# Fitting a helical binder to a peroxiredoxin

How do you grip a surface that mixes positive charge with greasy patches? At this site, lysines and arginines sit among prolines, threonines, tyrosines and a leucine, and every polar group that a binder covers must give up some water.

Our target is a thioredoxin-dependent peroxiredoxin from a Chitinophagaceae bacterium: MLEAGDKVPMFKGIDQNGNVFDYRDHKQKKIIIFFFPKSMTPTCTTQACNLRDNYKELHKRGFTLIGISPDGSELQQKFIKTYKLPYTLISDSDAKIMNRFGVWGEKQLYGRKYEGVHRTTFVIEGRKIMHVFKRPRNKMHSEEIMAVIDNRS

We start from a three-helix minibinder of 70 residues: GEEEEEELEQEAMEEIEELWIMLEEGSESKEDVKKAFARIKEKVKDVSDPEVKMLIDSLDEKVLEILEEN

Folding the sequences together gives this model.
């Protein structure tokens, strides 16, 4: 998994509208990338809606939000429309972006093992990872992000 | 204390997520789904957080939906 101090790898993906997102065009910016397992689930909806409700405060601090999941663009578009999410979602159905960030791997639930997304958020400035949330607090995620951003000197 | 309850809440939310995805993919037996859901409910039985309760109710409806299919 990438850590604070690491450079963000170059990547491309398809957004919820079918348009190409190329990180090369965004490498100078302040960006929050949050990786999540699946659009429209109750837990991902809690996280997404918390981020939506505090989007203006993150944007005032100069940050844009980008969500990345293995979902296809159609399900991501449904997620955007259903919950009025004001940010970009990127489809990573082959897990290429997730593998470059090191957030795709083995998971388990009560002894059952499978591969999937480890919910992880990266706070990025100018292509440098400034902070990593390996266990985002879905109900308070924007608040913990802002605390990290605001305590930087 | 409050920090311990927050950890139980967050862990339960992730387990609810994982079980929800497994249910949608149809990868588990009905018996395994019941066992996993029972373990999640036991973990949070004393948690009073309204959001966790709402997520448990949503998962309960999803489990009932799956168990009623032929």
């Amino acid at each position: 998994m990438l850590e604070a101090g690491d450079k963000v790898p170059m990547f491309k993906g398809i957004d919820q509208n079918g348009n190409v997102f190329d990180y090369r065009d965004h490498k100078q910016k302040k960006i929050i990338i949050f990786f999540f397992p699946k659009s429209m689930t109750p837990t991902c909806t809690t996280q997404a809606c918390n981020l939506r409700d505090n989007y203006k405060e993150l944007h005032k601090r100069g940050f844009t939000l980008i969500g990345i999941s293995p979902d296809g663009s159609e399900l991501q578009q449904k997620f955007i429309k259903t919950y009025k999410l004001p940010y970009t979602l990127i489809s990573d159905s082959d897990a290429k972006i997730m593998n470059r960030f090191g957030v795709w791997g083995e998971k388990q639930l009560y002894g059952r093992k499978y591969e999937g997304v480890h919910r992880t958020t990266f706070v990025i400035e100018g292509r440098k990872i400034m902070h990593v949330f390996k266990r985002p607090r879905n109900k308070m995620h924007s608040e913990e992000i802002m605390a990290v951003i605001d305590n930087r000197s | 204390g409050e920090e311990e309850e927050e950890e139980l809440e967050q862990e339960a939310m992730e387990e609810i997520e994982e079980l929800w995805i497994m249910l949608e993919e149809g990868s588990e037996s009905k018996e395994d789904v019941k066992k996993a859901f029972a373990r999640i409910k036991e973990k949070v039985k004393d948690v009073s957080d309204p959001e966790v309760k709402m997520l448990i109710d949503s998962l309960d409806e999803k489990v009932l939906e799956i168990l009623e299919e032929n």

All structures and outcomes here are computed predictions, and none is measured. Each variant is made from the running best and compared with it.

## W20M, E24D and E28D

We begin in and just beyond helix 1, where binder Trp20 rests on target Thr41 and Pro42, while Glu24 and Glu28 pair with target Lys38 and Arg112. Predicted binding places this variant below the running best. No reliable pose emerges, so contacts cannot tell us why.

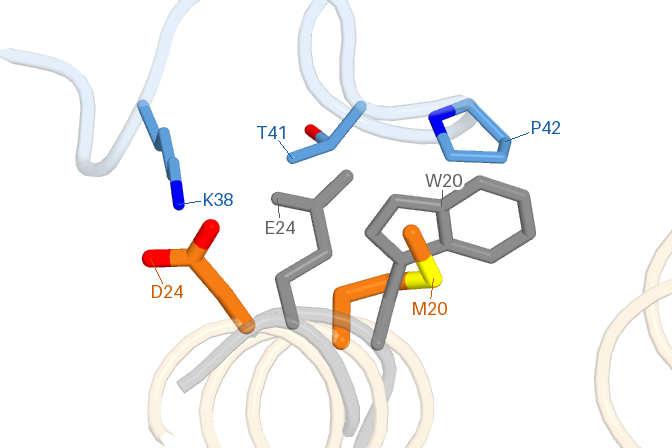
W20M and E24D are laid onto the earlier pose near target Lys38, Thr41 and Pro42, with old side chains gray, new ones orange and target residues blue. Only one of the repeated predictions is pictured each time, with dashes for its possible hydrogen bonds; the text counts only contacts that most of the models share.

## M22L, K35R, A36I and R39Q

Binder Met22 lies against target Leu109 and Tyr114. On helix 2, Lys35 has no lasting partner, while Ala36 grazes target Tyr110 and Arg39 leans on it. Predicted affinity goes up, and we keep these mutations.

Leu22 now meets target Arg112. Ile36 covers target Leu109 and Tyr110, Gln39 stays against that tyrosine, and Arg35 hydrogen-bonds to its backbone. A better-engaged helix 2 may explain the gain.

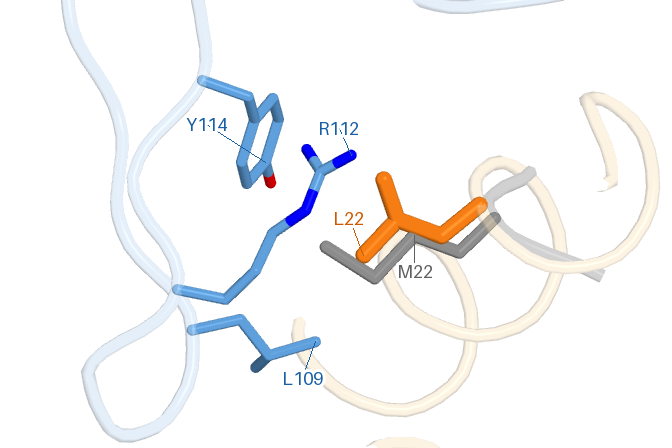
M22L is shown with target Leu109, Arg112 and Tyr114.

## M13L and E25R

On helix 1, Met13 contacts target Thr43, Thr46 and Lys139, while Glu25 holds nothing steadily. For this binder, the pair is predicted to help binding, and both carry forward. Leu13 only brushes target Thr43, but Arg25 hydrogen-bonds to the backbone of target Glu115, which may outweigh the lost packing.

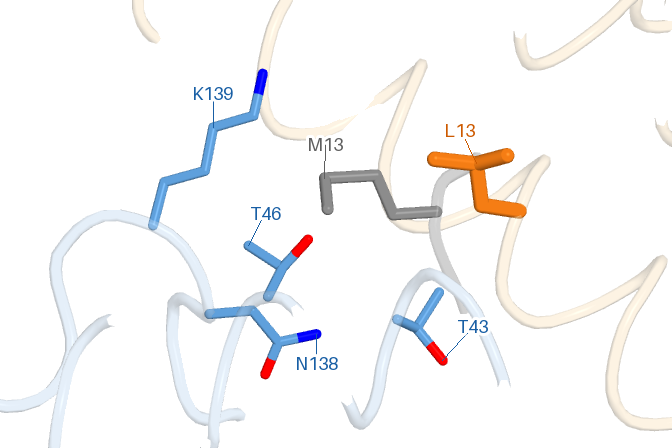
M13L is shown with target Thr43, Thr46, Asn138 and Lys139.

## L22S, R35E and L55F

Binder Leu22 now rests on target Tyr114, Arg35 bonds to target Tyr110, and Leu55, on helix 3, meets target Pro42. The prediction puts this variant below the running best. Phe55 keeps the proline contact, but Ser22 hardly reaches the target, and the backbone bonds from binder positions 25 and 35 disappear. Any of these losses could matter.

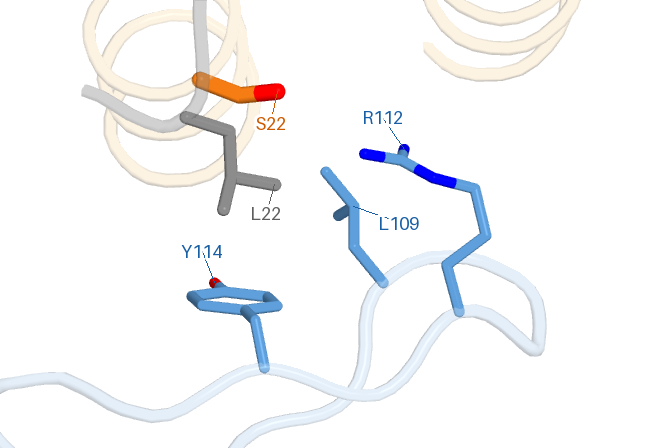
L22S is shown with target Leu109, Arg112 and Tyr114.

## E15R, E28D and L55Y

Binder Glu15 lies across target Leu109 and Tyr110, hydrogen-bonding to the latter. Glu28 pairs with target Arg112, and Leu55 touches target Pro42. Computed affinity rises, giving us a new running best.

Each new residue keeps the same partners, though Arg15 lacks the hydrogen bond. Binder Glu18 and Leu22 settle against target Leu109, so local repacking may contribute.

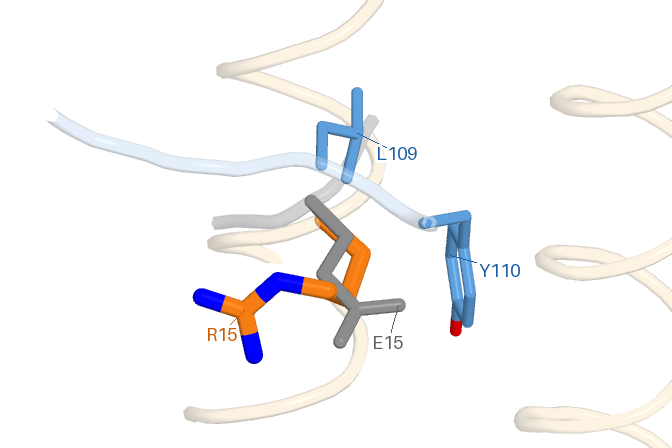
E15R is shown with target Leu109 and Tyr110.

## R15F, E18L and S27E

Binder Arg15 covers target Leu109 and Tyr110, Glu18 pairs with target Lys107, and the loop's Ser27 hydrogen-bonds to target Arg112. These mutations are predicted to hinder binding severely. Phe15 keeps the packing and Glu27 gains a salt bridge, while Leu18 loses one and makes only glancing contact. A poorer fit there may contribute, but we cannot separate the effects.

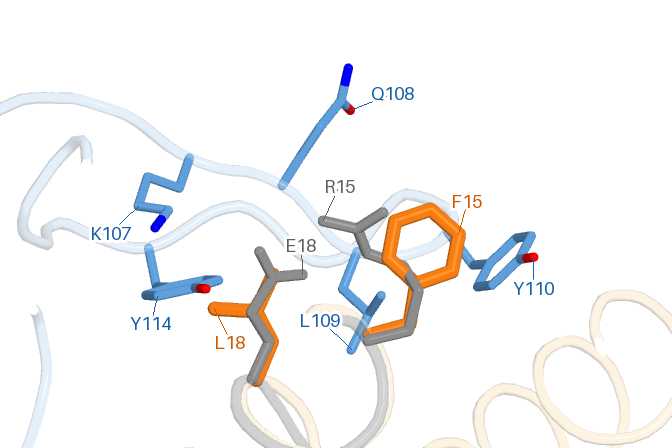
E18L and R15F are shown with target Lys107, Leu109, Tyr110 and Tyr114.

## F37A and Q39K

On helix 2, Phe37 has no steady target partner, and Gln39 leans on target Tyr110. Modelled binding falls below the running best. Lys39 still meets the tyrosine, so the interface offers little explanation. Perhaps removing the phenyl ring loosens the binder's own core.

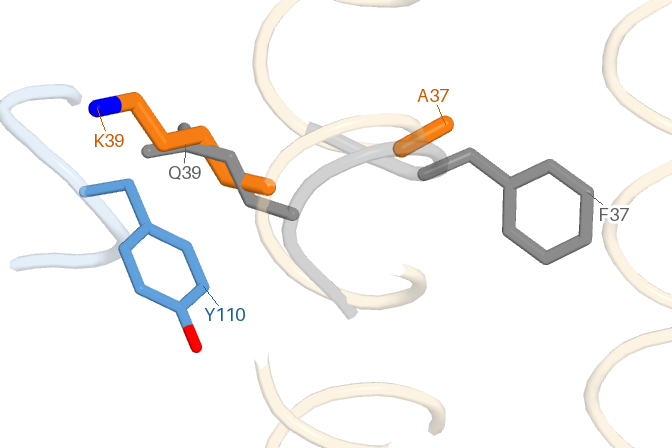
Q39K and F37A are shown with target Tyr110.

## E11V, R35K and K43R

Binder Glu11 skims target Arg135. Lys43 skims target Tyr110, whose backbone Arg35 holds. Predicted affinity goes down. Arg43 settles onto the tyrosine, but Lys35 loses the backbone bond, and binder Glu18 loses its salt bridge. Positive charge alone may not replace arginine's reach and hydrogen-bonding geometry.

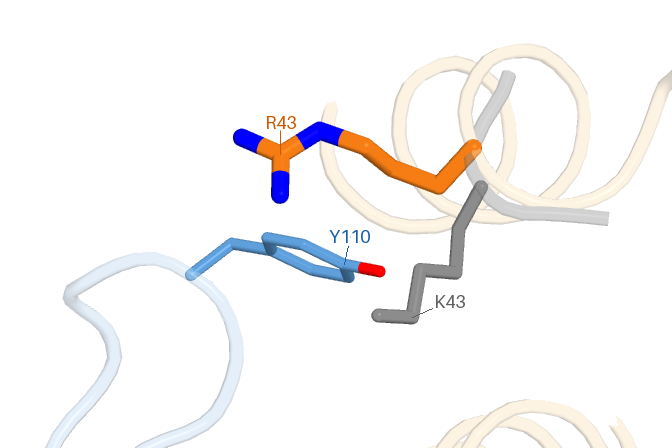
K43R is shown with target Tyr110.

## E6V, Q10I and E14Q

Now look early in helix 1. Glu6 and Glu14 pair with target Arg137 and Arg135, and Gln10 hydrogen-bonds to the backbone of target Pro136 and Asn138. For this binder, the mutations are expected to hinder binding. All those links vanish, plausibly because valine and isoleucine side chains cannot hydrogen-bond and glutamine carries no charge.

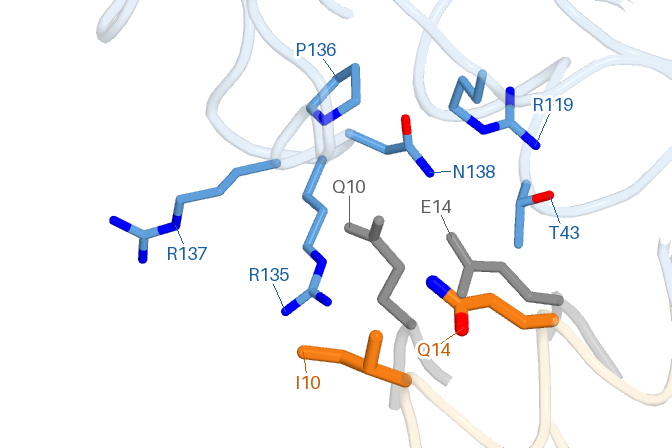
Q10I and E14Q are shown with target Arg135, Pro136, Arg137 and Asn138.

## E9Y, E17W and I21D

Binder Glu9 pairs with target Lys139, and Ile21 lies along target Lys38. Between them, Glu17 hydrogen-bonds to target Thr41 and Thr43 and pairs with target Arg119. The prediction places this variant far below the running best.

Asp21 gains a salt bridge to its lysine, but Tyr9 disengages and Trp17 merely rests on target Thr41 and Pro42. Losing the carboxylate's polar network is a likely contributor.

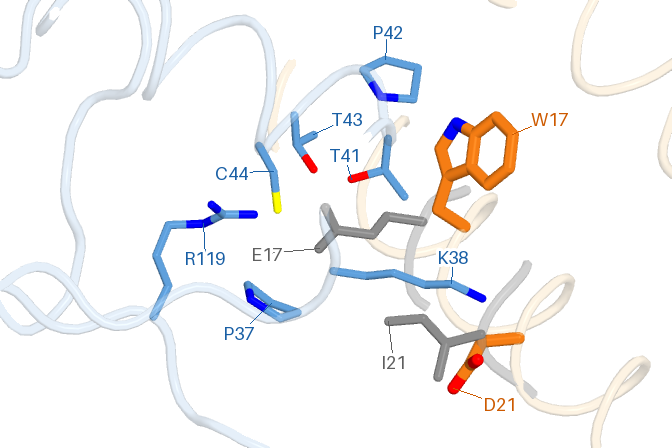
E17W and I21D are shown with target Lys38, Thr41, Pro42, Thr43 and Arg119.

## E11D and R35F

Binder Glu11 brushes target Arg135, and Arg35 bonds to the backbone of target Tyr110. Computed affinity drops. Asp11 remains peripheral, while Phe35 only grazes the tyrosine. Its ring has no hydrogen-bond donor, which probably matters here.

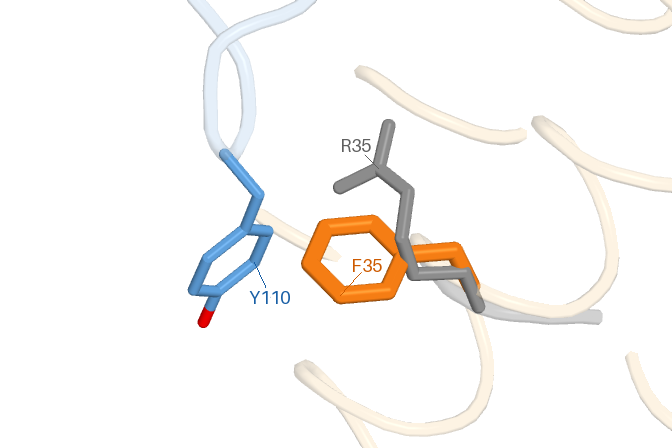
R35F is shown with target Tyr110.

## Q10L and E17I

Binder Gln10 holds the target backbone at Pro136 and Asn138, while Glu17 links target Thr41, Thr43 and Arg119. The pair is predicted to hinder binding greatly. Ile17 still touches the threonines, but both positions lose their polar bonds, and salt bridges from binder Glu6, Glu9 and Glu14 go too. The original residues may help align the whole helix.

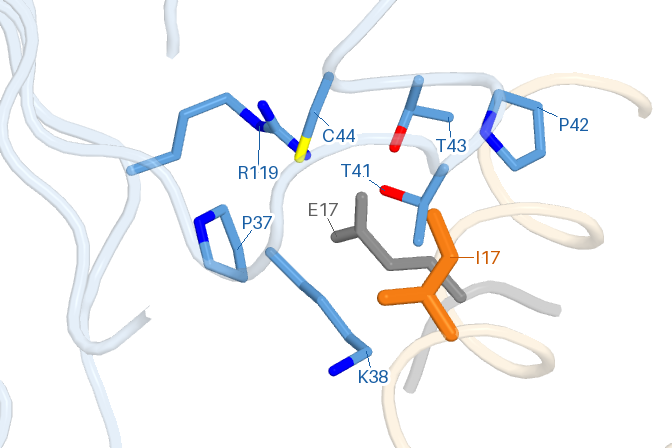
E17I is shown with target Thr41, Pro42, Thr43 and Arg119.

## E18D, L19F and K43F

Binder Glu18 pairs with target Lys107 and touches target Leu109. Leu19 just reaches that leucine, and Lys43 skims target Tyr110. Predicted binding places this variant above the running best, so we adopt it.

Asp18 keeps the salt bridge and hydrogen-bonds to target Tyr114, Phe19 lies against target Leu109, and Phe43 stays marginal. The shorter acid and larger ring may fit this strand surface more closely.

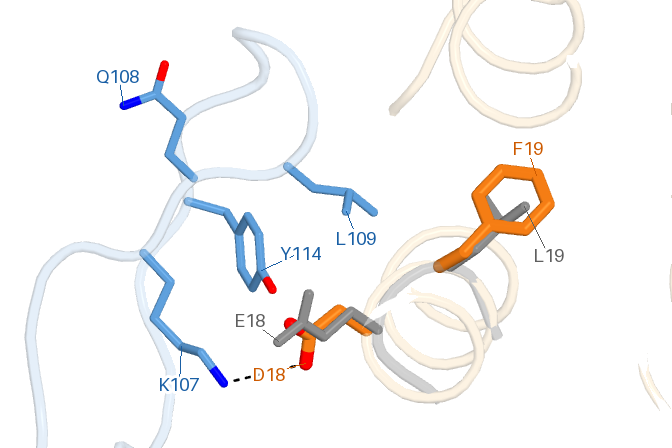
E18D and L19F are shown with target Lys107, Leu109 and Tyr114.

## S27E, A38G and K41R

Binder Ser27 hydrogen-bonds to target Arg112, while Ala38 and Lys41 on helix 2 have no lasting target contact. Predicted affinity stays about flat, and the running best stands. Glu27 trades the hydrogen bond for a salt bridge, perhaps an even exchange, and the others remain unengaged.

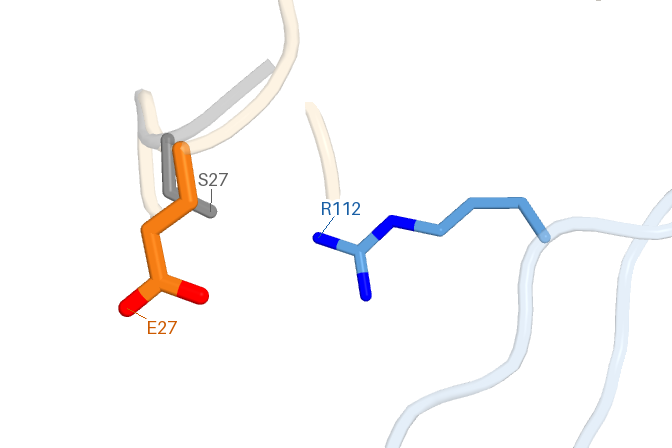
S27E is shown with target Arg112.

## L13I, E17K and D18Y

Binder Leu13 touches target Thr43, Glu17 bonds to the target's threonines, Cys44 backbone and Arg119, and Asp18 holds target Lys107 and Tyr114. These mutations are expected to hinder binding severely. We get no trustworthy pose, though replacing acids with lysine and tyrosine beside positive target residues could create repulsion.

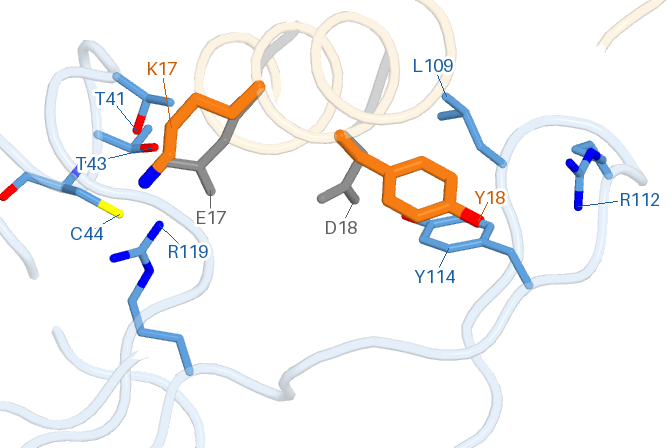
E17K and D18Y are laid onto the earlier pose near target Thr41, Thr43, Tyr114 and Arg119.

## E6W, E14D, E24Y and R35Y

Binder Glu6 pairs with target Arg137, Glu14 with target Arg119 and Arg135, and Glu24 with target Lys38. Binder Arg35 holds the backbone of target Tyr110. The prediction puts this variant below the running best.

Trp6 and Tyr24 exchange salt bridges for packing, while Asp14 and Tyr35 make only faint contact. Packing apparently fails to repay the lost polar bonds, and aspartate may be too short.

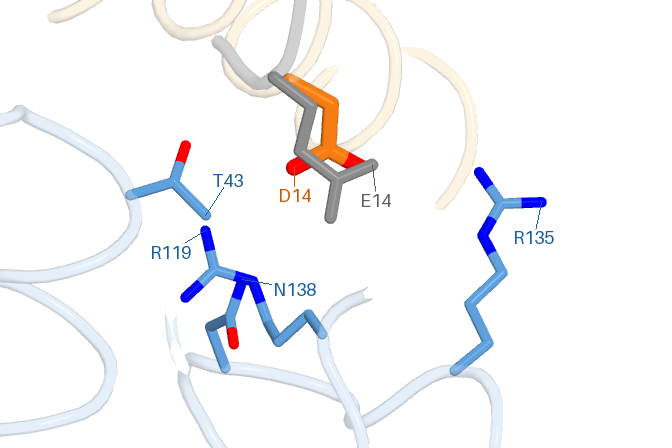
E14D is shown with target Thr43, Arg119, Arg135 and Asn138.

## L13V, D18M and E51A

Binder Leu13 meets target Thr43, Asp18 bonds to target Lys107 and Tyr114, and Glu51 on helix 3 grazes target Pro42. Computed affinity is about level, so we keep the running best. Val13 adds a hydrogen bond from its backbone to the threonine, Ala51 disengages, and Met18 spreads over target Lys107, Leu109 and Tyr114. Here, close packing may substitute for a salt bridge.

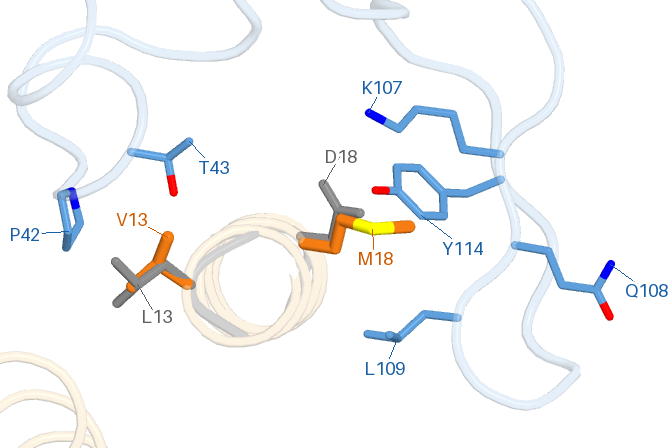
D18M and L13V are shown with target Thr43, Lys107, Leu109 and Tyr114.

## E5R, Q39E, S48K and E68A

Binder Gln39 leans on target Tyr110 and bonds to it through its own backbone, while binder Glu5, Ser48 and Glu68 have no steady target partners. For this binder, the set is predicted to be roughly neutral, and we leave it behind. Glu39 preserves both interactions and the rest stay unengaged, which probably explains the tie.

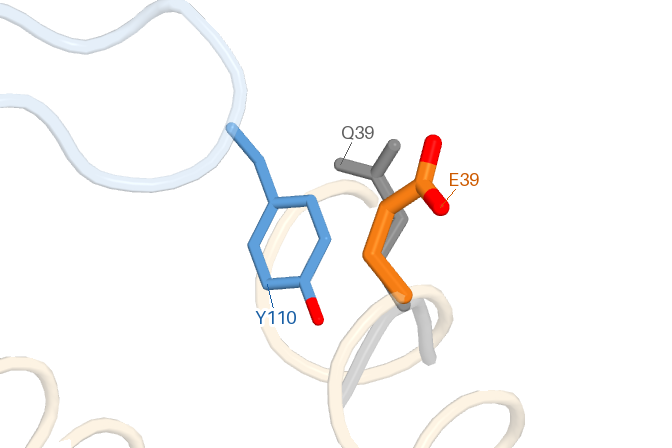
Q39E is shown with target Tyr110.

## What this target wants

The overall best carries M13L, E15R, E18D, L19F, M22L, E25R, E28D, K35R, A36I, R39Q, K43F and L55Y. It is predicted to bind far better than the start, with a confidently modelled interface.

Here is its sequence: GEEEEEELEQEALERIEDFWILLERGSDSKEDVKRIFAQIKEFVKDVSDPEVKMYIDSLDEKVLEILEEN

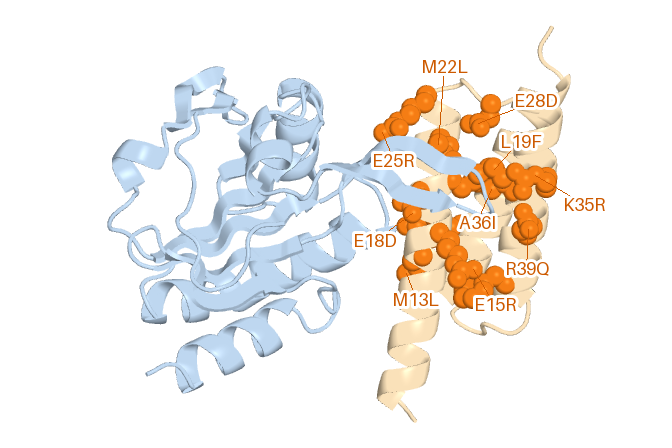
The whole final complex shows the target in pale blue and the binder in pale orange, with side chains that differ from the start as orange spheres.

Because the mutations come in groups, our lessons about single positions are inferences. The predictions favor a polar, largely acidic face on helix 1. Binder Glu17 ties together target Thr41, Thr43, Cys44 and Arg119, Gln10 offers an amide to the target backbone, and glutamates at 6, 9, 14 and 24 meet positive charges.

Around target Leu109, Tyr110 and Tyr114, they favor hydrophobic side chains at binder positions 19, 22 and 36, with Arg15 alongside and Arg25 and Arg35 reaching the target backbone. Binder position 18 accepts an acid or, apparently, a well-packed methionine, and position 39 tolerates glutamine or glutamate.

They disfavor hydrophobic residues at binder positions 10 and 17, positive charge at 17, shortening or neutralizing Glu14, and replacing Arg35.